# Mutating a minibinder against Os04g0377200

A cysteine lies among the methionine, leucine and aromatic side chains of a helical surface on Os04g0377200, a protein from Oryza (rice). An 84-residue minibinder meets this surface mainly through its second helix. All structures here, and all verdicts on whether binding rises, falls or holds, come from computation rather than measurement.

Target sequence: MADYEVAAHMLGECERRVVEAEICLQAKIDALQMEYDLLAKEVPKKEKEEVRLEKIIVEAGARFKAILVGINMLQRRNEEFLVDSQRYMDEVEPNLKSAITVVEVL

Starting binder: SKKEKKWKKFAKKLAKKQKKEAKKKVKEAGEDDEDMLEIIDKLAEIAELNVAAQAMLLDIKGVSDDEIKAKGIKTAKEILSLVL

A model of the two together, with the target as the first chain:
Amino acid sequence: MADYEVAAHMLGECERRVVEAEICLQAKIDALQMEYDLLAKEVPKKEKEEVRLEKIIVEAGARFKAILVGINMLQRRNEEFLVDSQRYMDEVEPNLKSAITVVEVL
Amino acid sequence: SKKEKKWKKFAKKLAKKQKKEAKKKVKEAGEDDEDMLEIIDKLAEIAELNVAAQAMLLDIKGVSDDEIKAKGIKTAKEILSLVL
């Protein structure tokens, strides 16, 4: 029982850290979008180097978005794992307690 | 608890190893900017907690230590591979 509660607390902490990572990644995506927008406005006649820099910014943003999708999938897998583990504990613990009670009454 | 100490220690060591490997891989690809290194650090923290909790729950279910470790290694690698 206490060990299950420790594990559930760790998964809760893990979920909090996932949310923090999602917020961090979104902030980085937003900052890259802002940088791209500023670069596009500052140079109306685009030079080859500035076009290359814009491409690098767009690719970095796409990569962060892909990581964010992966983190969201991890969060859903963790939620399913906790639910499955709770179901297991609910089924095993009551049956074991009931068996012990019958023995003690006899 | 002894279970808690054992699996926290395992998870910490594993996450540290996978963090180093992920940083090495992004450096070799030329993708080791400050933002990416920060993300790797956060993923390592997530991996440590995930592996520790998974190990505790599997241990409660009676899964062998060797199988728990194998699943933990797979889990940590999956999480840190998100940066690849």

Every mutation is in the binder, and each mutant is compared with the reference, the best design up to that point.

## Glutamate 31 to tryptophan and aspartate 35 to leucine

Loop residue Glu31 forms a salt bridge with target Arg63, and Asp35 in helix 2 forms one with target Lys28. With both mutations, engagement will likely be impaired. The mutant has no reliable placement on the target, perhaps because two charge pairs vanish together.

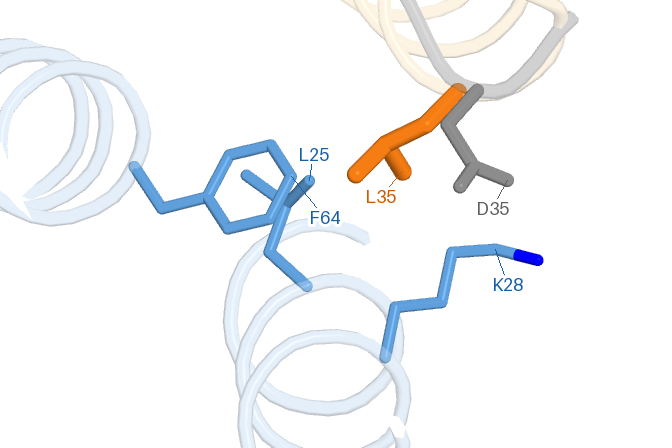
Aspartate 35 to leucine near target Leu25, Lys28 and Phe64, with the old side chain gray, the new one orange and target residues blue. Dashes in these pictures mark polar contacts in a single prediction; a bond that most other predictions lack is treated as absent in the text.

## Isoleucine 39 to valine and lysine 42 to methionine

In helix 2, Ile39 rests against target Leu25, Lys28 and Ile67, and Lys42 against target Ala21 and Cys24. The pair is predicted to enhance affinity and enters the reference. Both positions keep their partners. Uncharged methionine plausibly suits its nonpolar neighbours better than lysine, though neither mutation is tested alone.

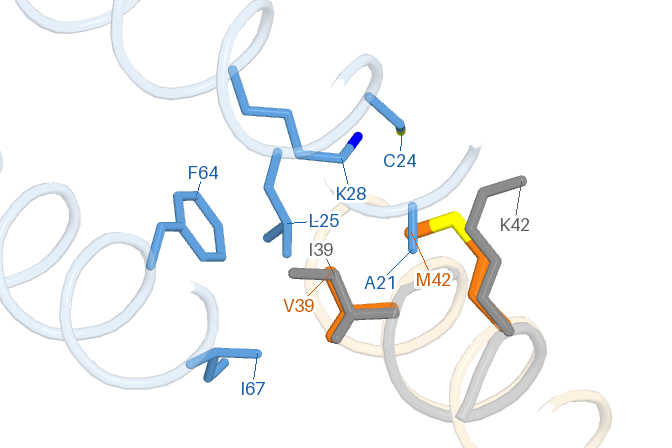
Isoleucine 39 to valine and lysine 42 to methionine, with target Ala21, Cys24, Leu25, Lys28, Phe64 and Ile67.

## Isoleucine 60 to lysine

Ile60, late in helix 2, touches target Asp3 and Tyr4. Here, predicted binding suffers. Lysine lies against target Tyr4 and Met89 without pairing with Asp3, which binder Met56 also releases. A charge seems ill suited to this largely nonpolar spot.

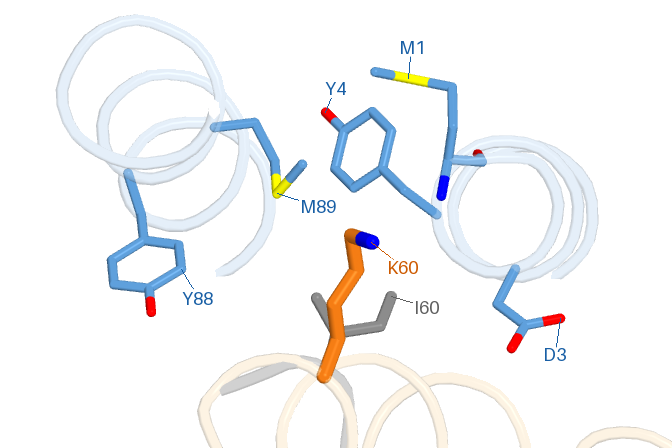
Isoleucine 60 to lysine, with target Asp3, Tyr4 and Met89.

## Methionine 36 to aspartate and leucine 49 to glutamate

Along helix 2, Met36 covers target Phe64 and Ile67, while Leu49 meets target Glu13 and Cys14. If the binder takes on both acids, its engagement will likely be severely impaired. No dependable bound arrangement emerges. Burying carboxylates against nonpolar groups is probably costly, but the individual shares are unknown.

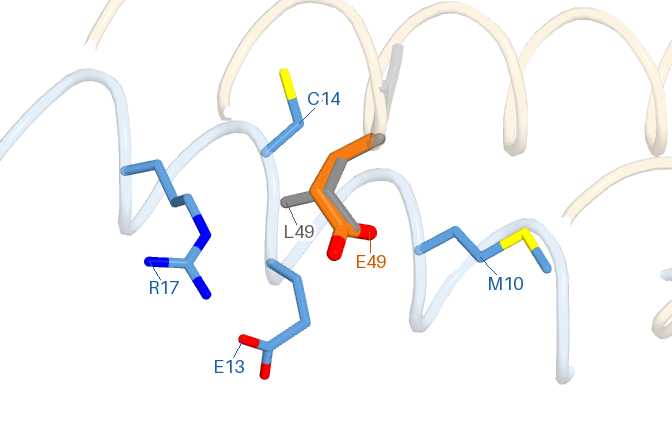
Leucine 49 to glutamate, with target Met10, Glu13, Cys14 and Arg17.

## Alanine 11 to glycine

Ala11, in helix 1, makes no lasting contact with the target. The mutation is computed to be affinity-enhancing and is carried forward. Glycine makes no such contact either, so the interface does not explain the gain.

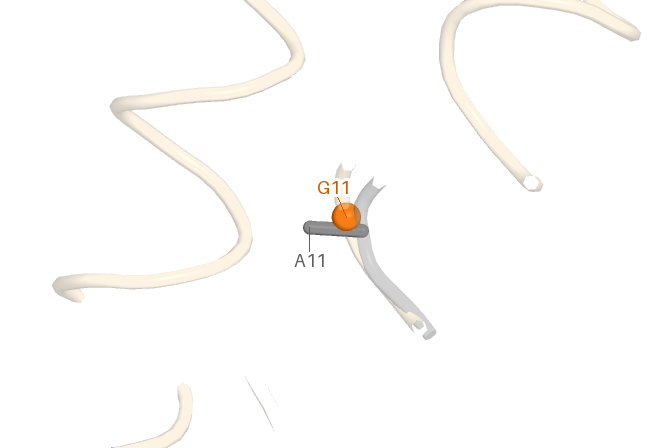
Alanine 11 to glycine, with no target residue near enough to draw.

## Aspartate 35 to leucine

Asp35, the partner of target Lys28, now changes alone. Modelled binding suffers greatly, and the binder finds no convincing position. Leucine is similar in size but uncharged, suggesting that the salt bridge matters.

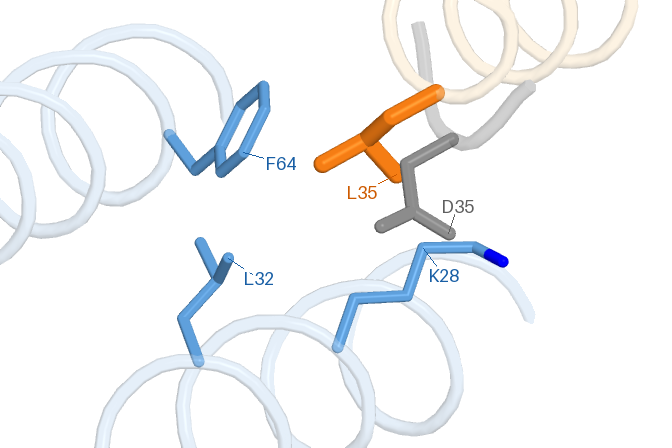
Aspartate 35 to leucine, with target Lys28, Leu32 and Phe64.

## Aspartate 35 to tryptophan

The same aspartate, paired with target Lys28, gives way to a large aromatic ring. Engagement will likely be greatly weakened. Placement is again uncertain, and the result with two different hydrophobic replacements points to a need for the carboxylate.

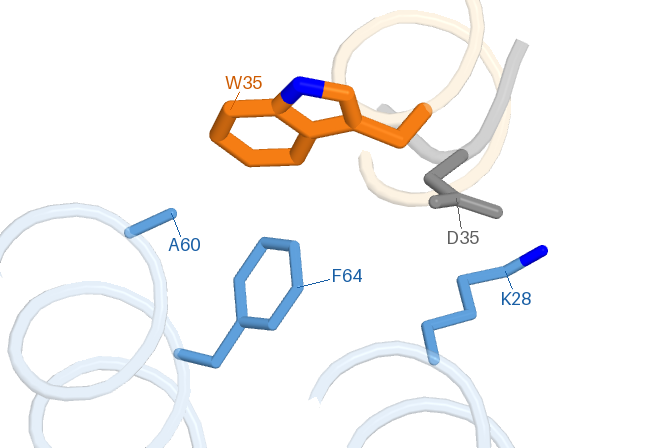
Aspartate 35 to tryptophan, with target Lys28, Ala60 and Phe64.

## Methionine 42 to isoleucine

Met42 lies over target Ala21 and Cys24. The mutation is predicted to be strongly affinity-reducing. Isoleucine keeps both partners and adds target Arg17, and further contacts appear elsewhere, so lost contacts are not the explanation. Its branch near the backbone may fit less easily than the flexible chains of methionine or lysine.

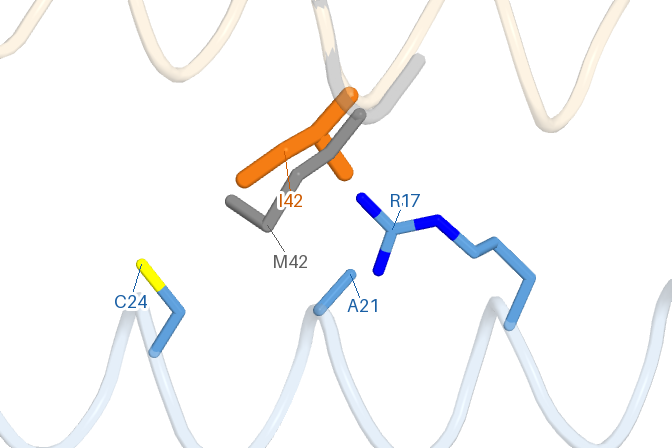
Methionine 42 to isoleucine, with target Arg17, Ala21 and Cys24.

## Lysine 61 to proline

Lys61, at the end of helix 2, leans on target Ser85 and Tyr88. With proline, computed binding declines. The position loses steady contact, binder Ile60 leaves target Asp3 and Tyr4, and binder Ser1 loses its hydrogen bond to Asp3. Proline probably both lacks reach and distorts the helix end.

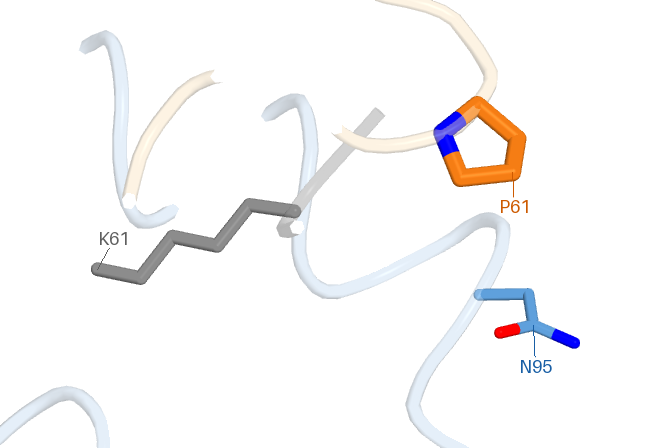
Lysine 61 to proline near target Asn95, with the old binder superimposed on the new pose.

## Leucine 49 to glutamate and leucine 57 to phenylalanine

Leu49 touches target Glu13 and Cys14, while Leu57, further along helix 2, nestles among target Tyr4, Ala7, Phe81 and Ser85. Together the mutations will likely impair engagement. Glu49 gains a salt bridge with target Arg17, and Phe57 additionally reaches target Ala8, Leu11 and Leu82. However, binder Gln54 loses target Phe81 and binder Lys61 loses target Ser85. The ring may crowd its neighbours, or the acid may be poorly accommodated.

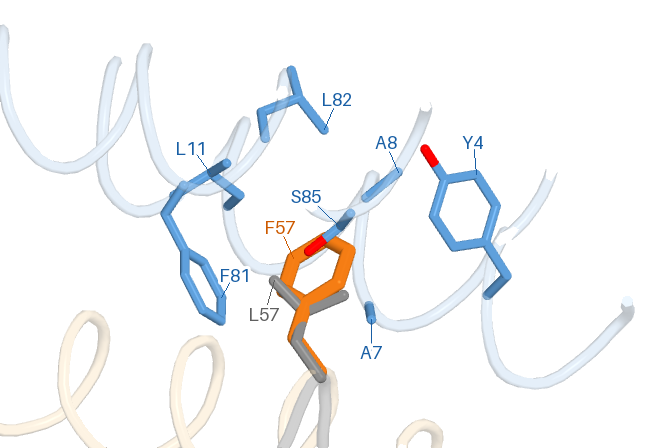
Leucine 57 to phenylalanine, with target Tyr4, Ala7, Leu11, Phe81 and Ser85.

## Lysine 61 to isoleucine

Lys61 spans target Ser85 and Tyr88 in the reference. This mutation is predicted to reduce affinity. Isoleucine retains only Tyr88. Like proline, it lacks the length and polar tip that seem useful here.

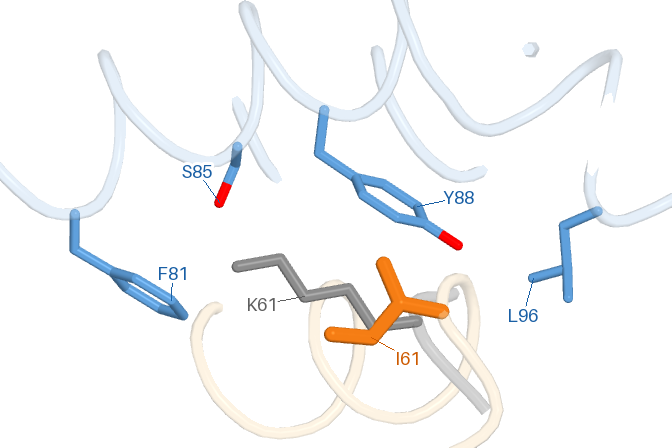
Lysine 61 to isoleucine, with target Phe81, Ser85 and Tyr88.

## Glutamate 31 to leucine and leucine 84 to glutamine

Glu31 now rests against target Arg63 without a salt bridge, and the terminal Leu84 has no regular target partner. Predicted binding improves, and both mutations join the reference. Leu31 stays on Arg63, Gln84 remains uninvolved, and binder Asp35 and Val39 gain target Phe64. Leucine may settle against the arginine's hydrocarbon stem, although the credit cannot be divided.

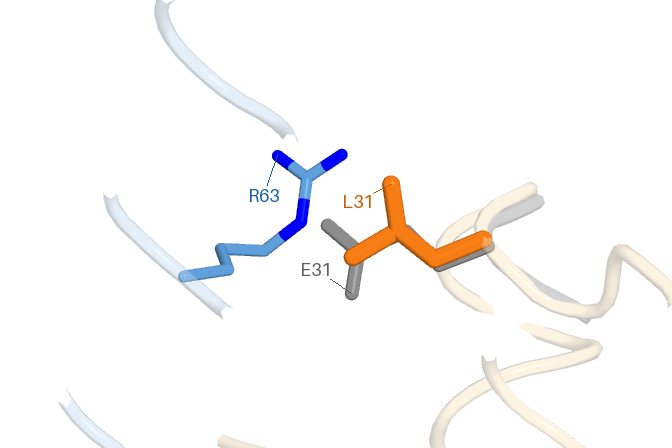
Glutamate 31 to leucine, with target Arg63.

## Leucine 49 to phenylalanine

Leu49 sits against target Glu13 and Cys14. If the binder takes on phenylalanine here, engagement will likely weaken. The ring also reaches target Met10 and Arg17, but binder Met36 loses target Ile67. The extra bulk may shift helix 2 slightly.

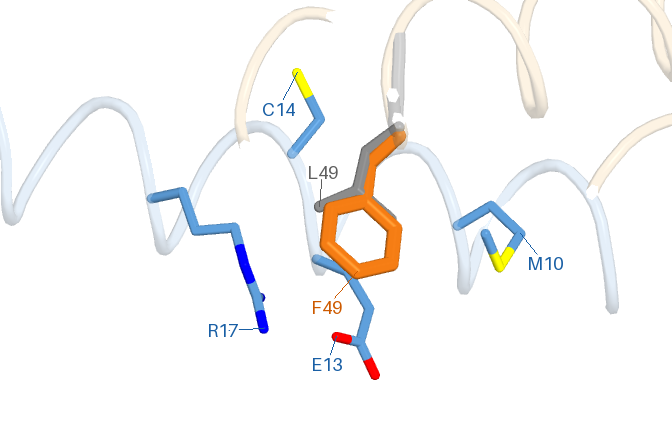
Leucine 49 to phenylalanine, with target Met10, Glu13, Cys14 and Arg17.

## Lysine 71 to leucine

Lys71, in helix 3, has no persistent target contact. The mutation is computed to enhance affinity and is retained. Leucine also stays off the interface, so contacts offer no explanation; an effect on the binder's own fold is possible.

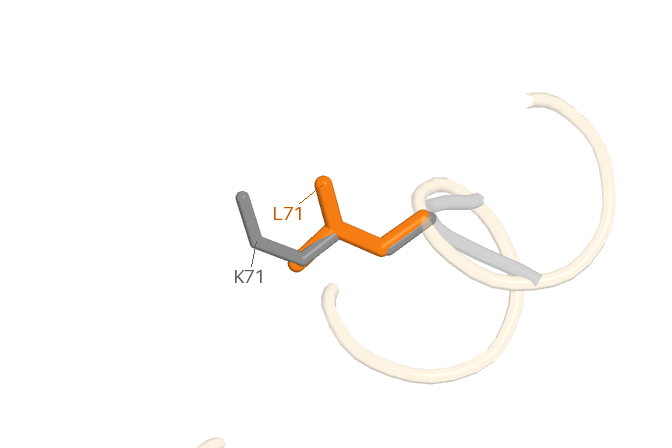
Lysine 71 to leucine, with no target residue within drawing range.

## Glutamate 78 to arginine

Glu78, in helix 3, forms a salt bridge with target Arg77. On reversing this charge, modelled binding suffers. Arg78 instead touches target Leu106 and hydrogen-bonds to its backbone, while binder Gln54, Lys61 and Val63 acquire partners near the target's C-terminus. Repulsion from Arg77 may be displacing the binder.

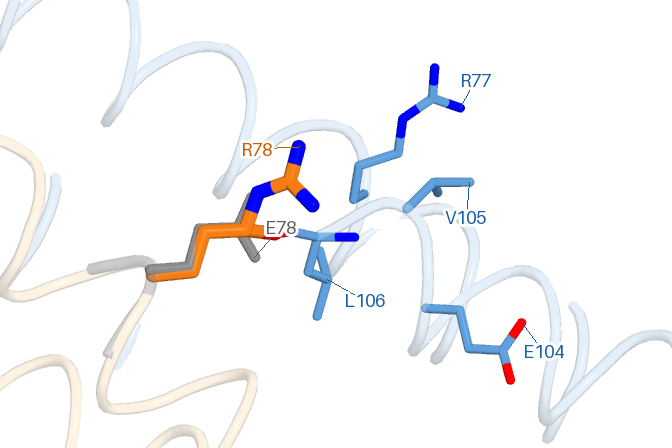
Glutamate 78 to arginine, with target Arg77, Glu104, Val105 and Leu106.

## Lysine 3 to histidine

Lys3, in helix 1, lies against target Asp3. Histidine here will likely impair engagement. It only grazes Asp3, binder Met56 trades that aspartate for target Ala7, and binder Glu4 comes close to Asp3's like charge. Lysine's positive charge probably eases the approach of these acids.

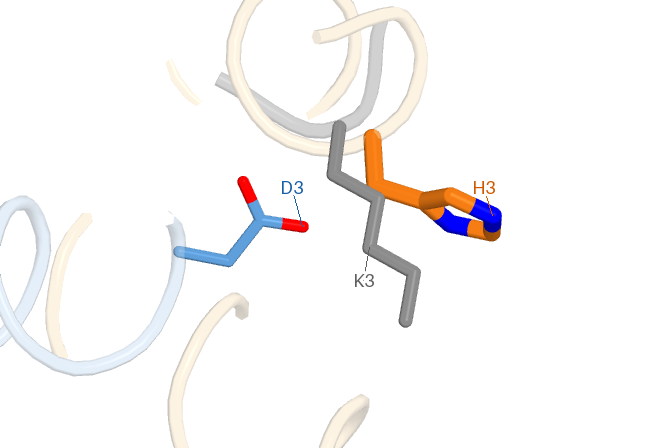
Lysine 3 to histidine, with target Asp3.

## The final design and the target's preferences

The best design overall carries Gly11, Leu31, Val39, Met42, Leu71 and Gln84. It is predicted to bind far better than the starting binder, with a confidently modelled interface.

Final binder: SKKEKKWKKFGKKLAKKQKKEAKKKVKEAGLDDEDMLEVIDMLAEIAELNVAAQAMLLDIKGVSDDEIKALGIKTAKEILSLVQ

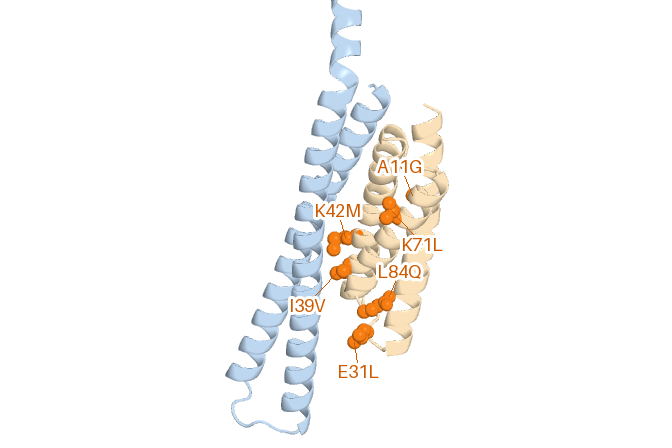
The final complex, with the target pale blue, the binder pale orange and side chains that differ from the start as orange spheres.

The predictions favor a mostly nonpolar face on binder helix 2. Met36 and Val39 cover target Phe64 and Ile67, and unbranched Met42 lies over target Ala21 and Cys24. Leu49 meets target Cys14, Leu57 sits between target Tyr4 and Phe81, and Ile60 adjoins target Tyr4. Binder Asn50 also hydrogen-bonds to target Asn78, though its importance is untested.

Around this face, the predictions favor complementary polar groups: binder Asp35 for target Lys28, Glu78 for target Arg77, Lys3 near target Asp3, and a long Lys61 reaching target Ser85 and Tyr88. Binder position 31 needs no acid. The changes they disfavor are hydrophobic replacement of Asp35, charge reversal at 78, isoleucine at 42, shorter side chains at 3 or 61, and added charge or aromatic bulk on the nonpolar face, even when it brings more contacts.